# Mutations at the interface between a nanobody and a response regulator

The starting design is a 117-residue nanobody that lies across helices, a strand and adjoining loops of its target, a response regulator from Desulfovibrionaceae.

Target sequence: MFLGIWLGACQVQHSVLILDDEERICETLEDYLVDMGHHVVSCGDGAAALEALRANNFTLAIVDLRLPGIDGNTFIKQASLLRPELRYIIHTGSLEYASGNVEQELVGGRIMAVLSKPVERMQDFSDILDLIGRAK

Starting design: QVQLQESGGGLVQPGGSLRLSCAASGSISRISIMGWYRQAPGKQREPVAISSFGGGPHYAEPVKGRFTISRDNAQNKVYLQMNSLKPEDTAVYYCWLNDPARLGVSWGQGTQVTVSS

Predicted starting complex, target first:
């Protein structure tokens, strides 16, 4: 019996944006999510992430708050205007950097989780994507 | 459906302390976010403290160093320890929950905190 056989059954493919300036984090997340059947774009800075949003539709953005240049707070502010249906996971060791717009999106429910680095359960990301797929 | 029940509000003198408690009924995801918002008379509802799974707490600037949020995941409760209370902390304090399994936010009914000399 092959453990991977069930991966071909009726799972919704999502497009996921990763915004994190740590290349190792992006590679780890991308490897996991691609193995789960998703399309992934990784960006090391907020300007690149905003260009990716203009060029592609994503269902989820995984965002670190502390970034050089356009930080995660500013990214979420602009992304929420550009893509009103986009959902977020905050993936950070530095929640103290959260500010006004992130606090508002937490109340609004579009930020679905705040997960610390390093993540204990990679399944938390795929579980949230499955929930988004079932809601549509 | 998740229902939220706050307790612990009341009248207290400046410099005093209160401990707010919030219990969530039903099953909630381990990665849910719980926290406290407040609304002073004539003002908009504003964040106070947020407890996330593994991400550590977040506090609004006016309460840093005075308020402490904590969470009992086994009992689905969140607490707000409020020390060094000031008259400007007078507000209705609302517990809230964002549970990704429910794709939405739940609010409690609120508990009044009044800080008056």
């Amino acid at each position: 019996m092959f453990l991977g056989i069930w991966l071909g059954a009726c799972q919704v493919q999502h497009s996921v944006l990763i915004l994190d300036d740590e290349e190792r984090i992006c590679e780890t997340l991308e490897d996991y999510l691609v193995d789960m059947g998703h399309h992934v774009v990784s960006c090391g800075d907020g300007a690149a992430a905003l260009e990716a949003l203009r060029a592609n539709n994503f269902t989820l953005a995984i965002v670190d708050l502390r970034l050089p240049g356009i930080d995660g707070n500013t990214f979420i502010k602009q992304a929420s205007l550009l893509r009103p249906e986009l959902r977020y996971i905050i993936h950070t060791g530095s929640l103290e950097y959260a500010s006004g717009n992130v606090e508002q999106e937490l109340v609004g429910g579009r930020i679905m989780a705040v997960l610390s680095k390093p993540v204990e359960r990679m399944q938390d990301f795929s579980d949230i994507l499955d929930l988004i797929g079932r809601a549509k | 459906q998740v229902q939220l029940q706050e307790s612990g509000g009341g009248l207290v003198q400046p410099g005093g302390s209160l401990r707010l408690s919030c219990a969530a009924s039903g099953s909630i995801s381990r990665i849910s976010i719980m926290g406290w918002y407040r609304q002073a008379p004539g003002k908009q509802r504003e964040p106070v403290a947020i407890s996330s799974f593994g991400g550590g707490p977040h506090y609004a600037e006016p309460v840093k160093g005075r308020f402490t949020i904590s969470r009992d995941n086994a009992q689905n409760k969140v607490y707000l320890q409020m020390n060094s209370l000031k008259p400007e902390d007078t507000a209705v304090y609302y517990c809230w929950l964002n549970d990704p399994a429910r794709l939405g936010v739940s609010w409690g009914q609120g508990t009044q905190v009044t800080v008056s000399s």

Residues are numbered sequentially along each chain. In the binder's CDR1, R30 forms a salt bridge with target D124, and I31 rests against target I128. CDR2 meets target L95, E103, L106, V114 and S116, while CDR3 reaches from target L106 and V107 to M112 and A135. Framework residues add contacts with target E103 and V107. All structures and binding effects described here are computed, not measured.

## H58→Q

Replacing H58 with Q in CDR2 leaves predicted binding essentially unchanged. H58 hydrogen-bonds to target E103 and the backbone of L95, and touches A98. With Q58 the nanobody sits differently, and the new residue bonds to the target's V114 backbone and contacts S116. The starting design remains the template, the best design so far and the basis of the next variant.

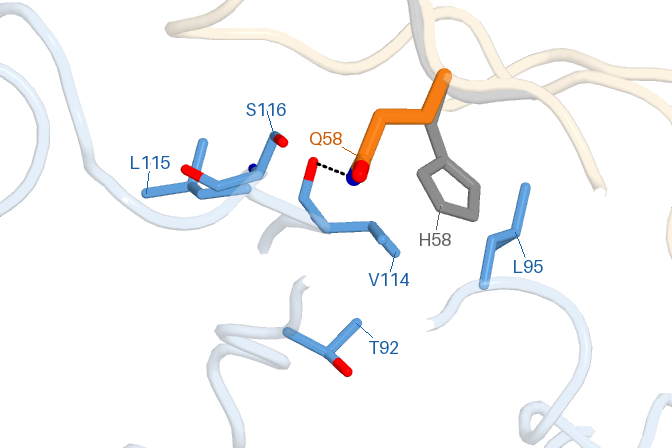
H58→Q near target L95, V114 and S116 (blue), with the old side chain (gray) overlaid on the pose of the new one (orange). In every panel, a dashed line is a polar contact in that particular model; the discussion ignores those that don't recur across predictions.

## V105→E

The CDR3 variant V105→E is predicted to bind far worse. V105 makes a hydrophobic contact with target V107, whereas the variant cannot be placed reliably on the target. A charged carboxylate is probably costly to desolvate beside this nonpolar side chain.

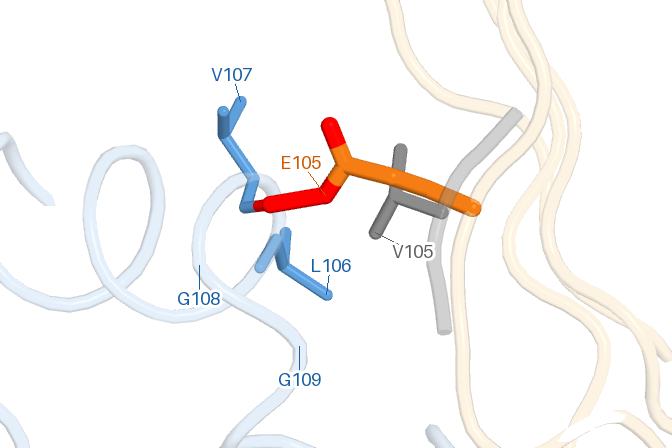
V105→E beside target L106, V107 and G108.

## I50→V

With I50→V in CDR2, predicted affinity rises. I50 lies against target L106, while the shorter V50 only grazes target L95 and L106. Binder G54 and G55 gain main-chain hydrogen bonds with target V114 and L95, respectively, as the bonds from binder Y37 to target E103 and from binder G54 to target S116 disappear. The smaller side chain may let CDR2 settle against the target's backbone. This variant becomes the template.

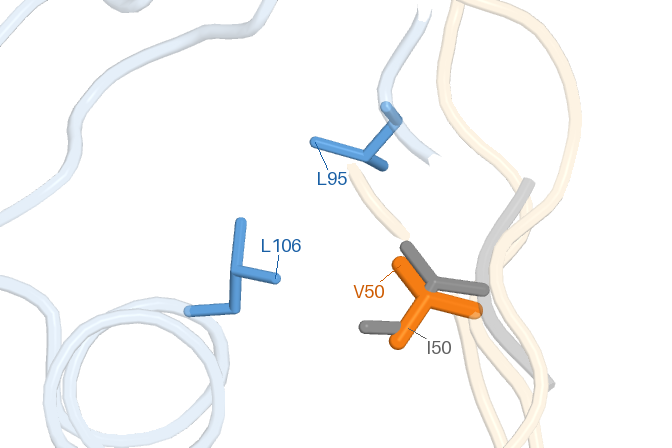
I50→V with target L95 and L106.

## L103→F

The modelled interface deteriorates sharply with L103→F in CDR3. L103 touches target M112 and A135, but no dependable binding arrangement emerges with F103. Both side chains are hydrophobic, so the ring's bulk or rigidity is the likelier problem.

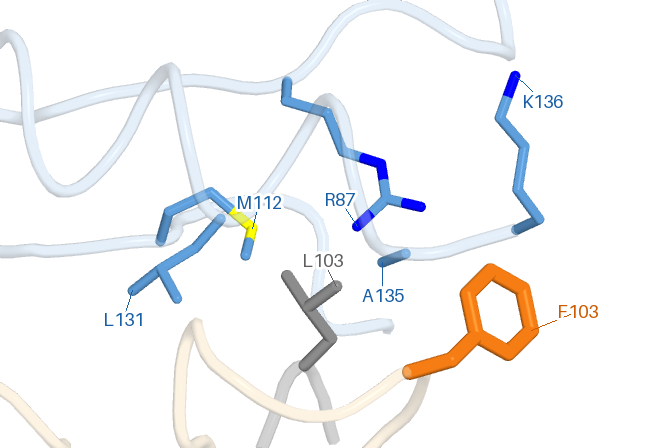
L103→F among target M112, L131, A135 and K136.

## R30→H

The variant carrying R30→H in CDR1 is expected to be a much weaker binder. R30 pairs with target D124 despite lying near the positively charged target R121; with H30, the nanobody's placement becomes uncertain. Histidine is shorter and mostly uncharged at neutral pH, so it probably cannot sustain the salt bridge.

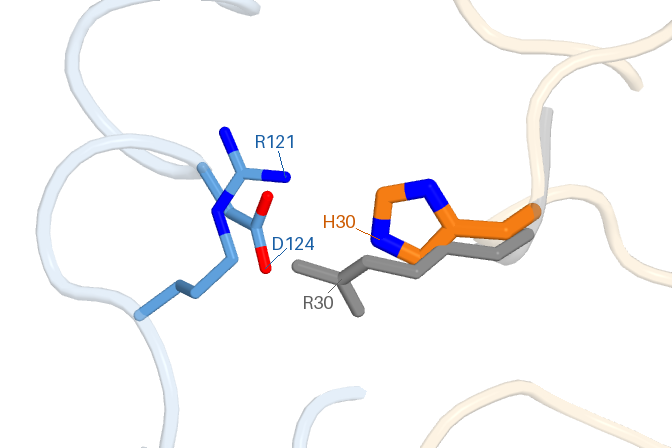
R30→H near target R121 and D124, with the variant overlaid on the template's pose.

## L103→T

Predicted binding is reduced by L103→T. The small, polar T103 exchanges leucine's contacts with target M112 and A135 for contact with target K136, including a hydrogen bond to its backbone. Binder I31, I33 and N98 gain interactions, but G54, G55 and H58 lose their bonds to the target's backbone. The gains apparently do not offset the losses in CDR2 and at the hydrophobic contact.

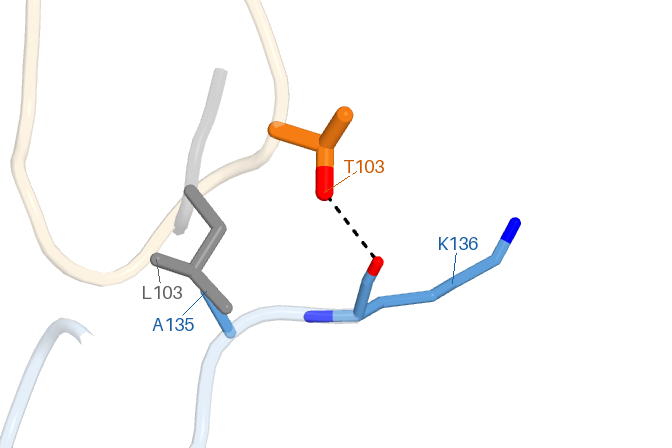
L103→T beside target A135 and K136, with the template overlaid on the new pose.

## G54→L

Predicted affinity falls steeply with G54→L in CDR2. G54 shares a main-chain hydrogen bond with target V114, and the variant has no well-defined position on the target. So close an approach to the strand may leave no room for leucine, or may require a backbone conformation that favors glycine.

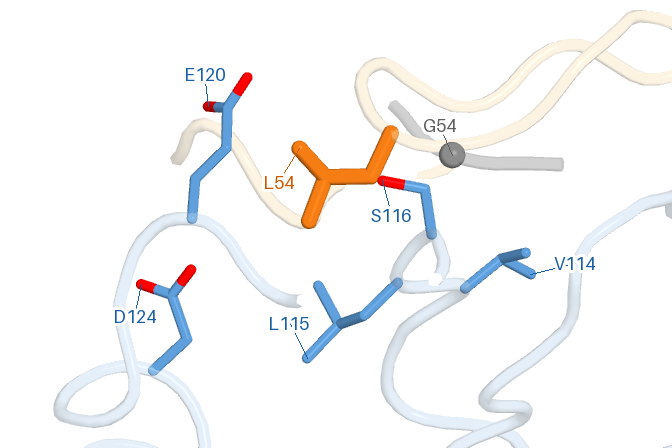
G54→L near target V114, L115 and S116, with the variant overlaid on the template's pose.

## H58→Q in the presence of V50

On the template carrying V50, the H58→Q variant is predicted to bind worse. The nanobody again shifts, trading histidine's contacts with target L95, A98 and E103 for glutamine's with V114 and S116. This exchange is neutral in the starting design, which suggests that V50 has improved the original pose enough to make leaving it costly.

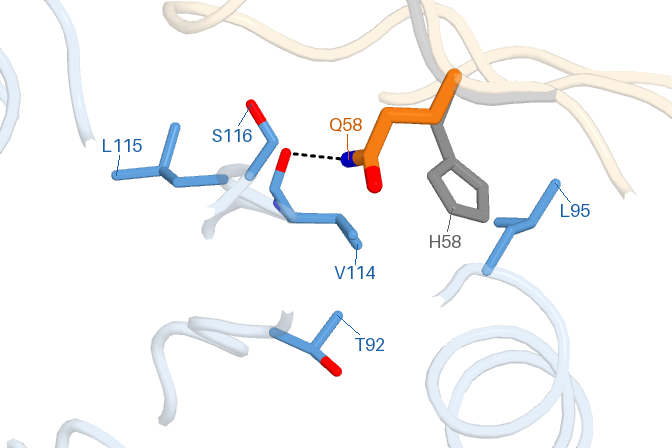
H58→Q near target L95, V114 and S116, with the V50 template overlaid on the new pose.

## I31→F

The modelled interface improves with I31→F in CDR1. I31 contacts target L115 and I128, whereas F31 spreads along the target helix over D124, D127, I128 and L131. Binder R30 gains a salt bridge with target D127, and binder I33 and F53 meet target I111 and L115, respectively, although the bond from binder G55 to target L95 is lost. The broad ring plausibly covers the helix surface more fully. The template now carries both V50 and F31.

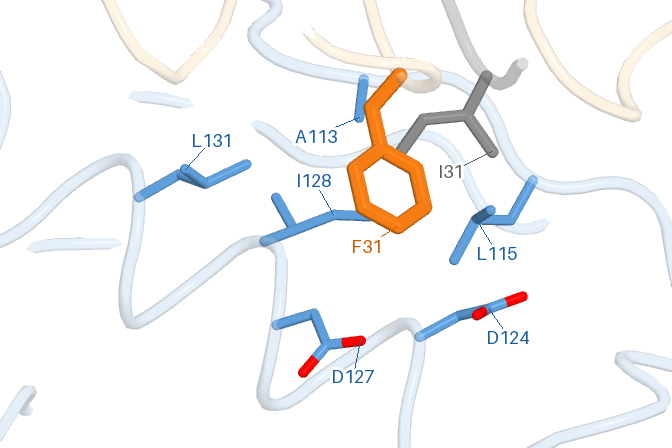
I31→F with target L115, D124, D127, I128 and L131.

## L103→I

The mutation L103→I makes no appreciable difference to predicted binding. In the current template L103 lies against target A135 and K136, and I103 does the same. A nonpolar side chain of equal size seems to serve despite its different branching. The template keeps L103.

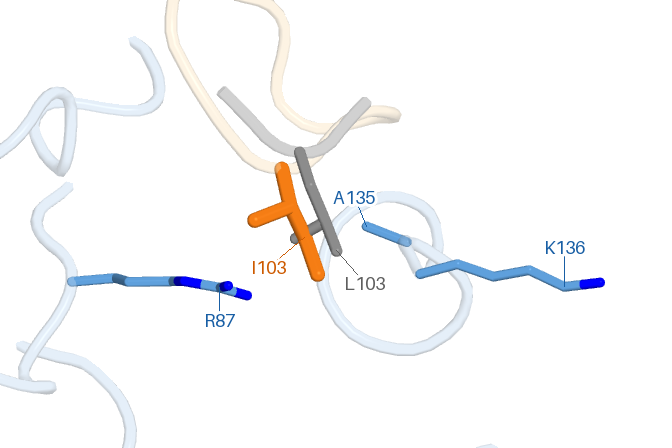
L103→I near target R87, A135 and K136.

## R30→K

With R30→K, predicted affinity holds roughly steady. K30 remains near target R121 and keeps the salt bridge with target D124, but not that with D127; binder V50 also loses contact with target L106. Taken with the histidine variant, this suggests that a positive charge reaching target D124 is what matters. R30 is retained.

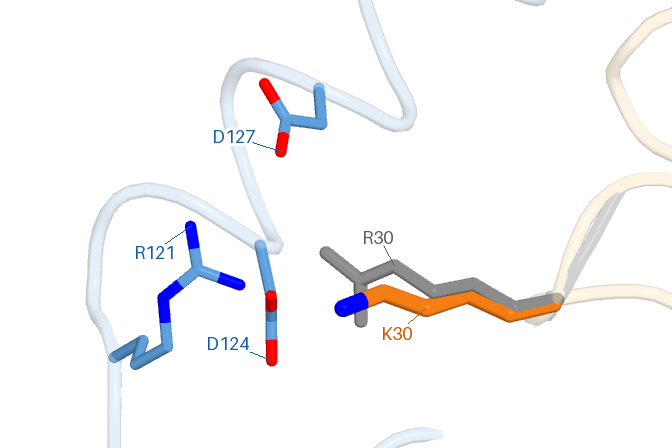
R30→K with target R121, D124 and D127.

## P100→G

A much weaker binder is expected from P100→G in CDR3. P100 sits against target M112 and L131, while G100 only brushes target M112 and A135. Binder I33 and L103 also lose contacts, although N98 gains a hydrogen bond to the target's L106 backbone. Glycine removes nonpolar surface and probably loosens the loop.

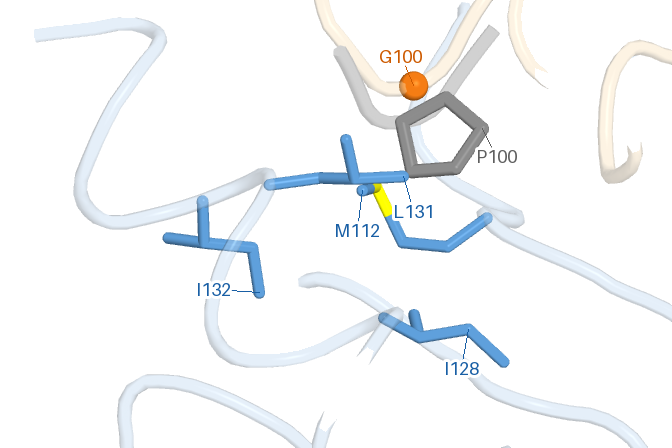
P100→G among target M112, I128, L131 and I132.

## F53→Y

The CDR2 variant F53→Y is predicted to bind about as well as the template. Either ring rests on target L115, and the added hydroxyl appears neither to help nor to interfere. F53 stays.

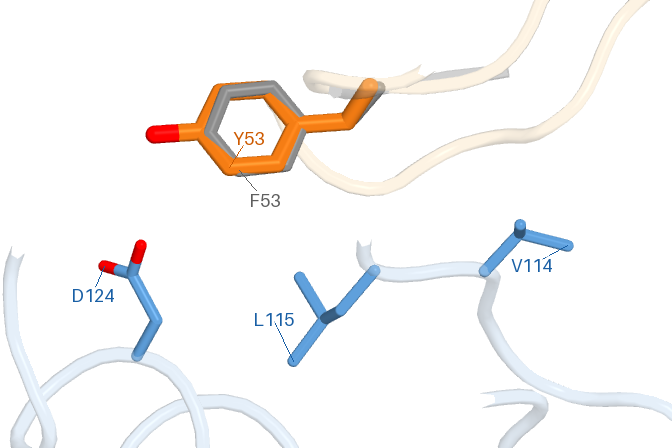
F53→Y near target V114, L115 and D124.

## S52→T

Predicted binding is effectively unchanged by S52→T in CDR2. Both small hydroxyl-bearing residues contact target V114, so the extra methyl group seems to fit without adding much. The mutation is not carried forward.

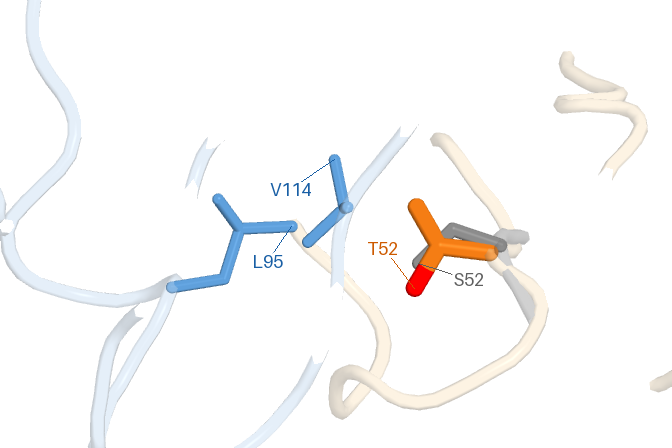
S52→T with target L95 and V114.

## P100→L

The mutation P100→L greatly reduces predicted binding. L100 keeps proline's contacts with target M112 and L131 and adds I128, while binder N98 loses its contact with target G109. These changes alone do not explain so large a drop. Since glycine also fares poorly, proline's constraint on the CDR3 backbone may matter more than the surface it covers.

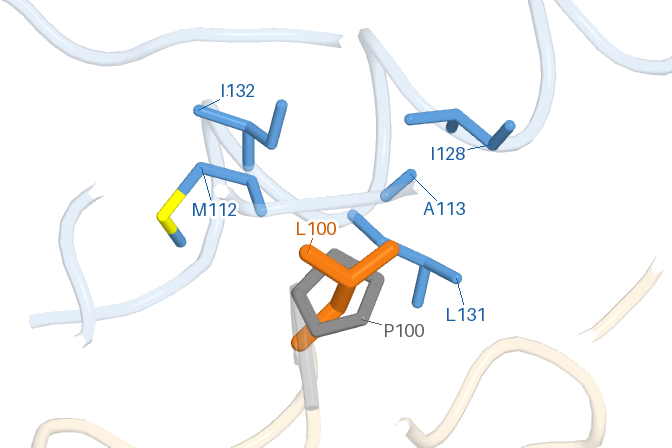
P100→L among target M112, I128 and L131.

## F31→V

With F31→V, predicted affinity falls markedly. In place of the ring's broad contact with the target helix, V31 makes only glancing contact with target A113, L115 and D124. Binder R30 loses its salt bridge to target D127, and binder I33 no longer meets target I111. Across valine, isoleucine and phenylalanine, the site appears to favor the large side chain.

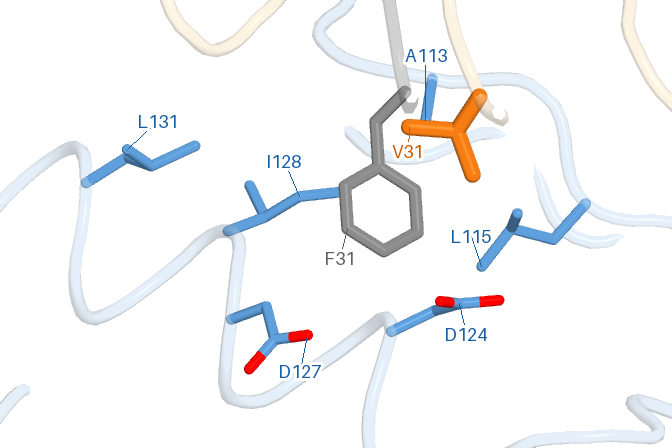
F31→V with target A113, L115, D124, D127, I128 and L131.

## The design with I50→V and I31→F

The best design overall combines I50→V and I31→F. It is predicted to bind far better than the starting design, and its interface is modelled with confidence.

Final sequence: QVQLQESGGGLVQPGGSLRLSCAASGSISRFSIMGWYRQAPGKQREPVAVSSFGGGPHYAEPVKGRFTISRDNAQNKVYLQMNSLKPEDTAVYYCWLNDPARLGVSWGQGTQVTVSS

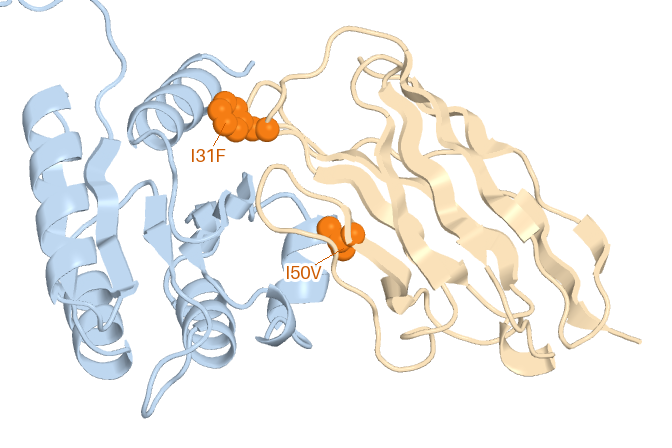
The final complex, with the target in pale blue, the binder in pale orange and the side chains from I31→F and I50→V as orange spheres.

## What the target wants from a binder

Against the target helix bearing D124 to L131, the predictions favor a large aromatic residue at binder position 31 and a long, positively charged one, R or K, at 30. In CDR2 they favor a compact V50 beside target L106, G54 for main-chain bonding to the target strand, and H58 against target L95 and E103. Binder positions 52 and 53 tolerate the conservative changes to T and Y.

In CDR3, the predictions favor P100 against target M112 and L131, and a medium-sized aliphatic residue, L or I, at 103. Binder Y37, W96 and W107 also cover target V107, though no variant tests their contribution.

The binder changes to avoid, because they lower predicted affinity, are histidine at 30, a small side chain at 31, bulk at 54, glutamine at 58 alongside V50, replacement of P100, an aromatic or small polar residue at 103, and a negative charge at 105.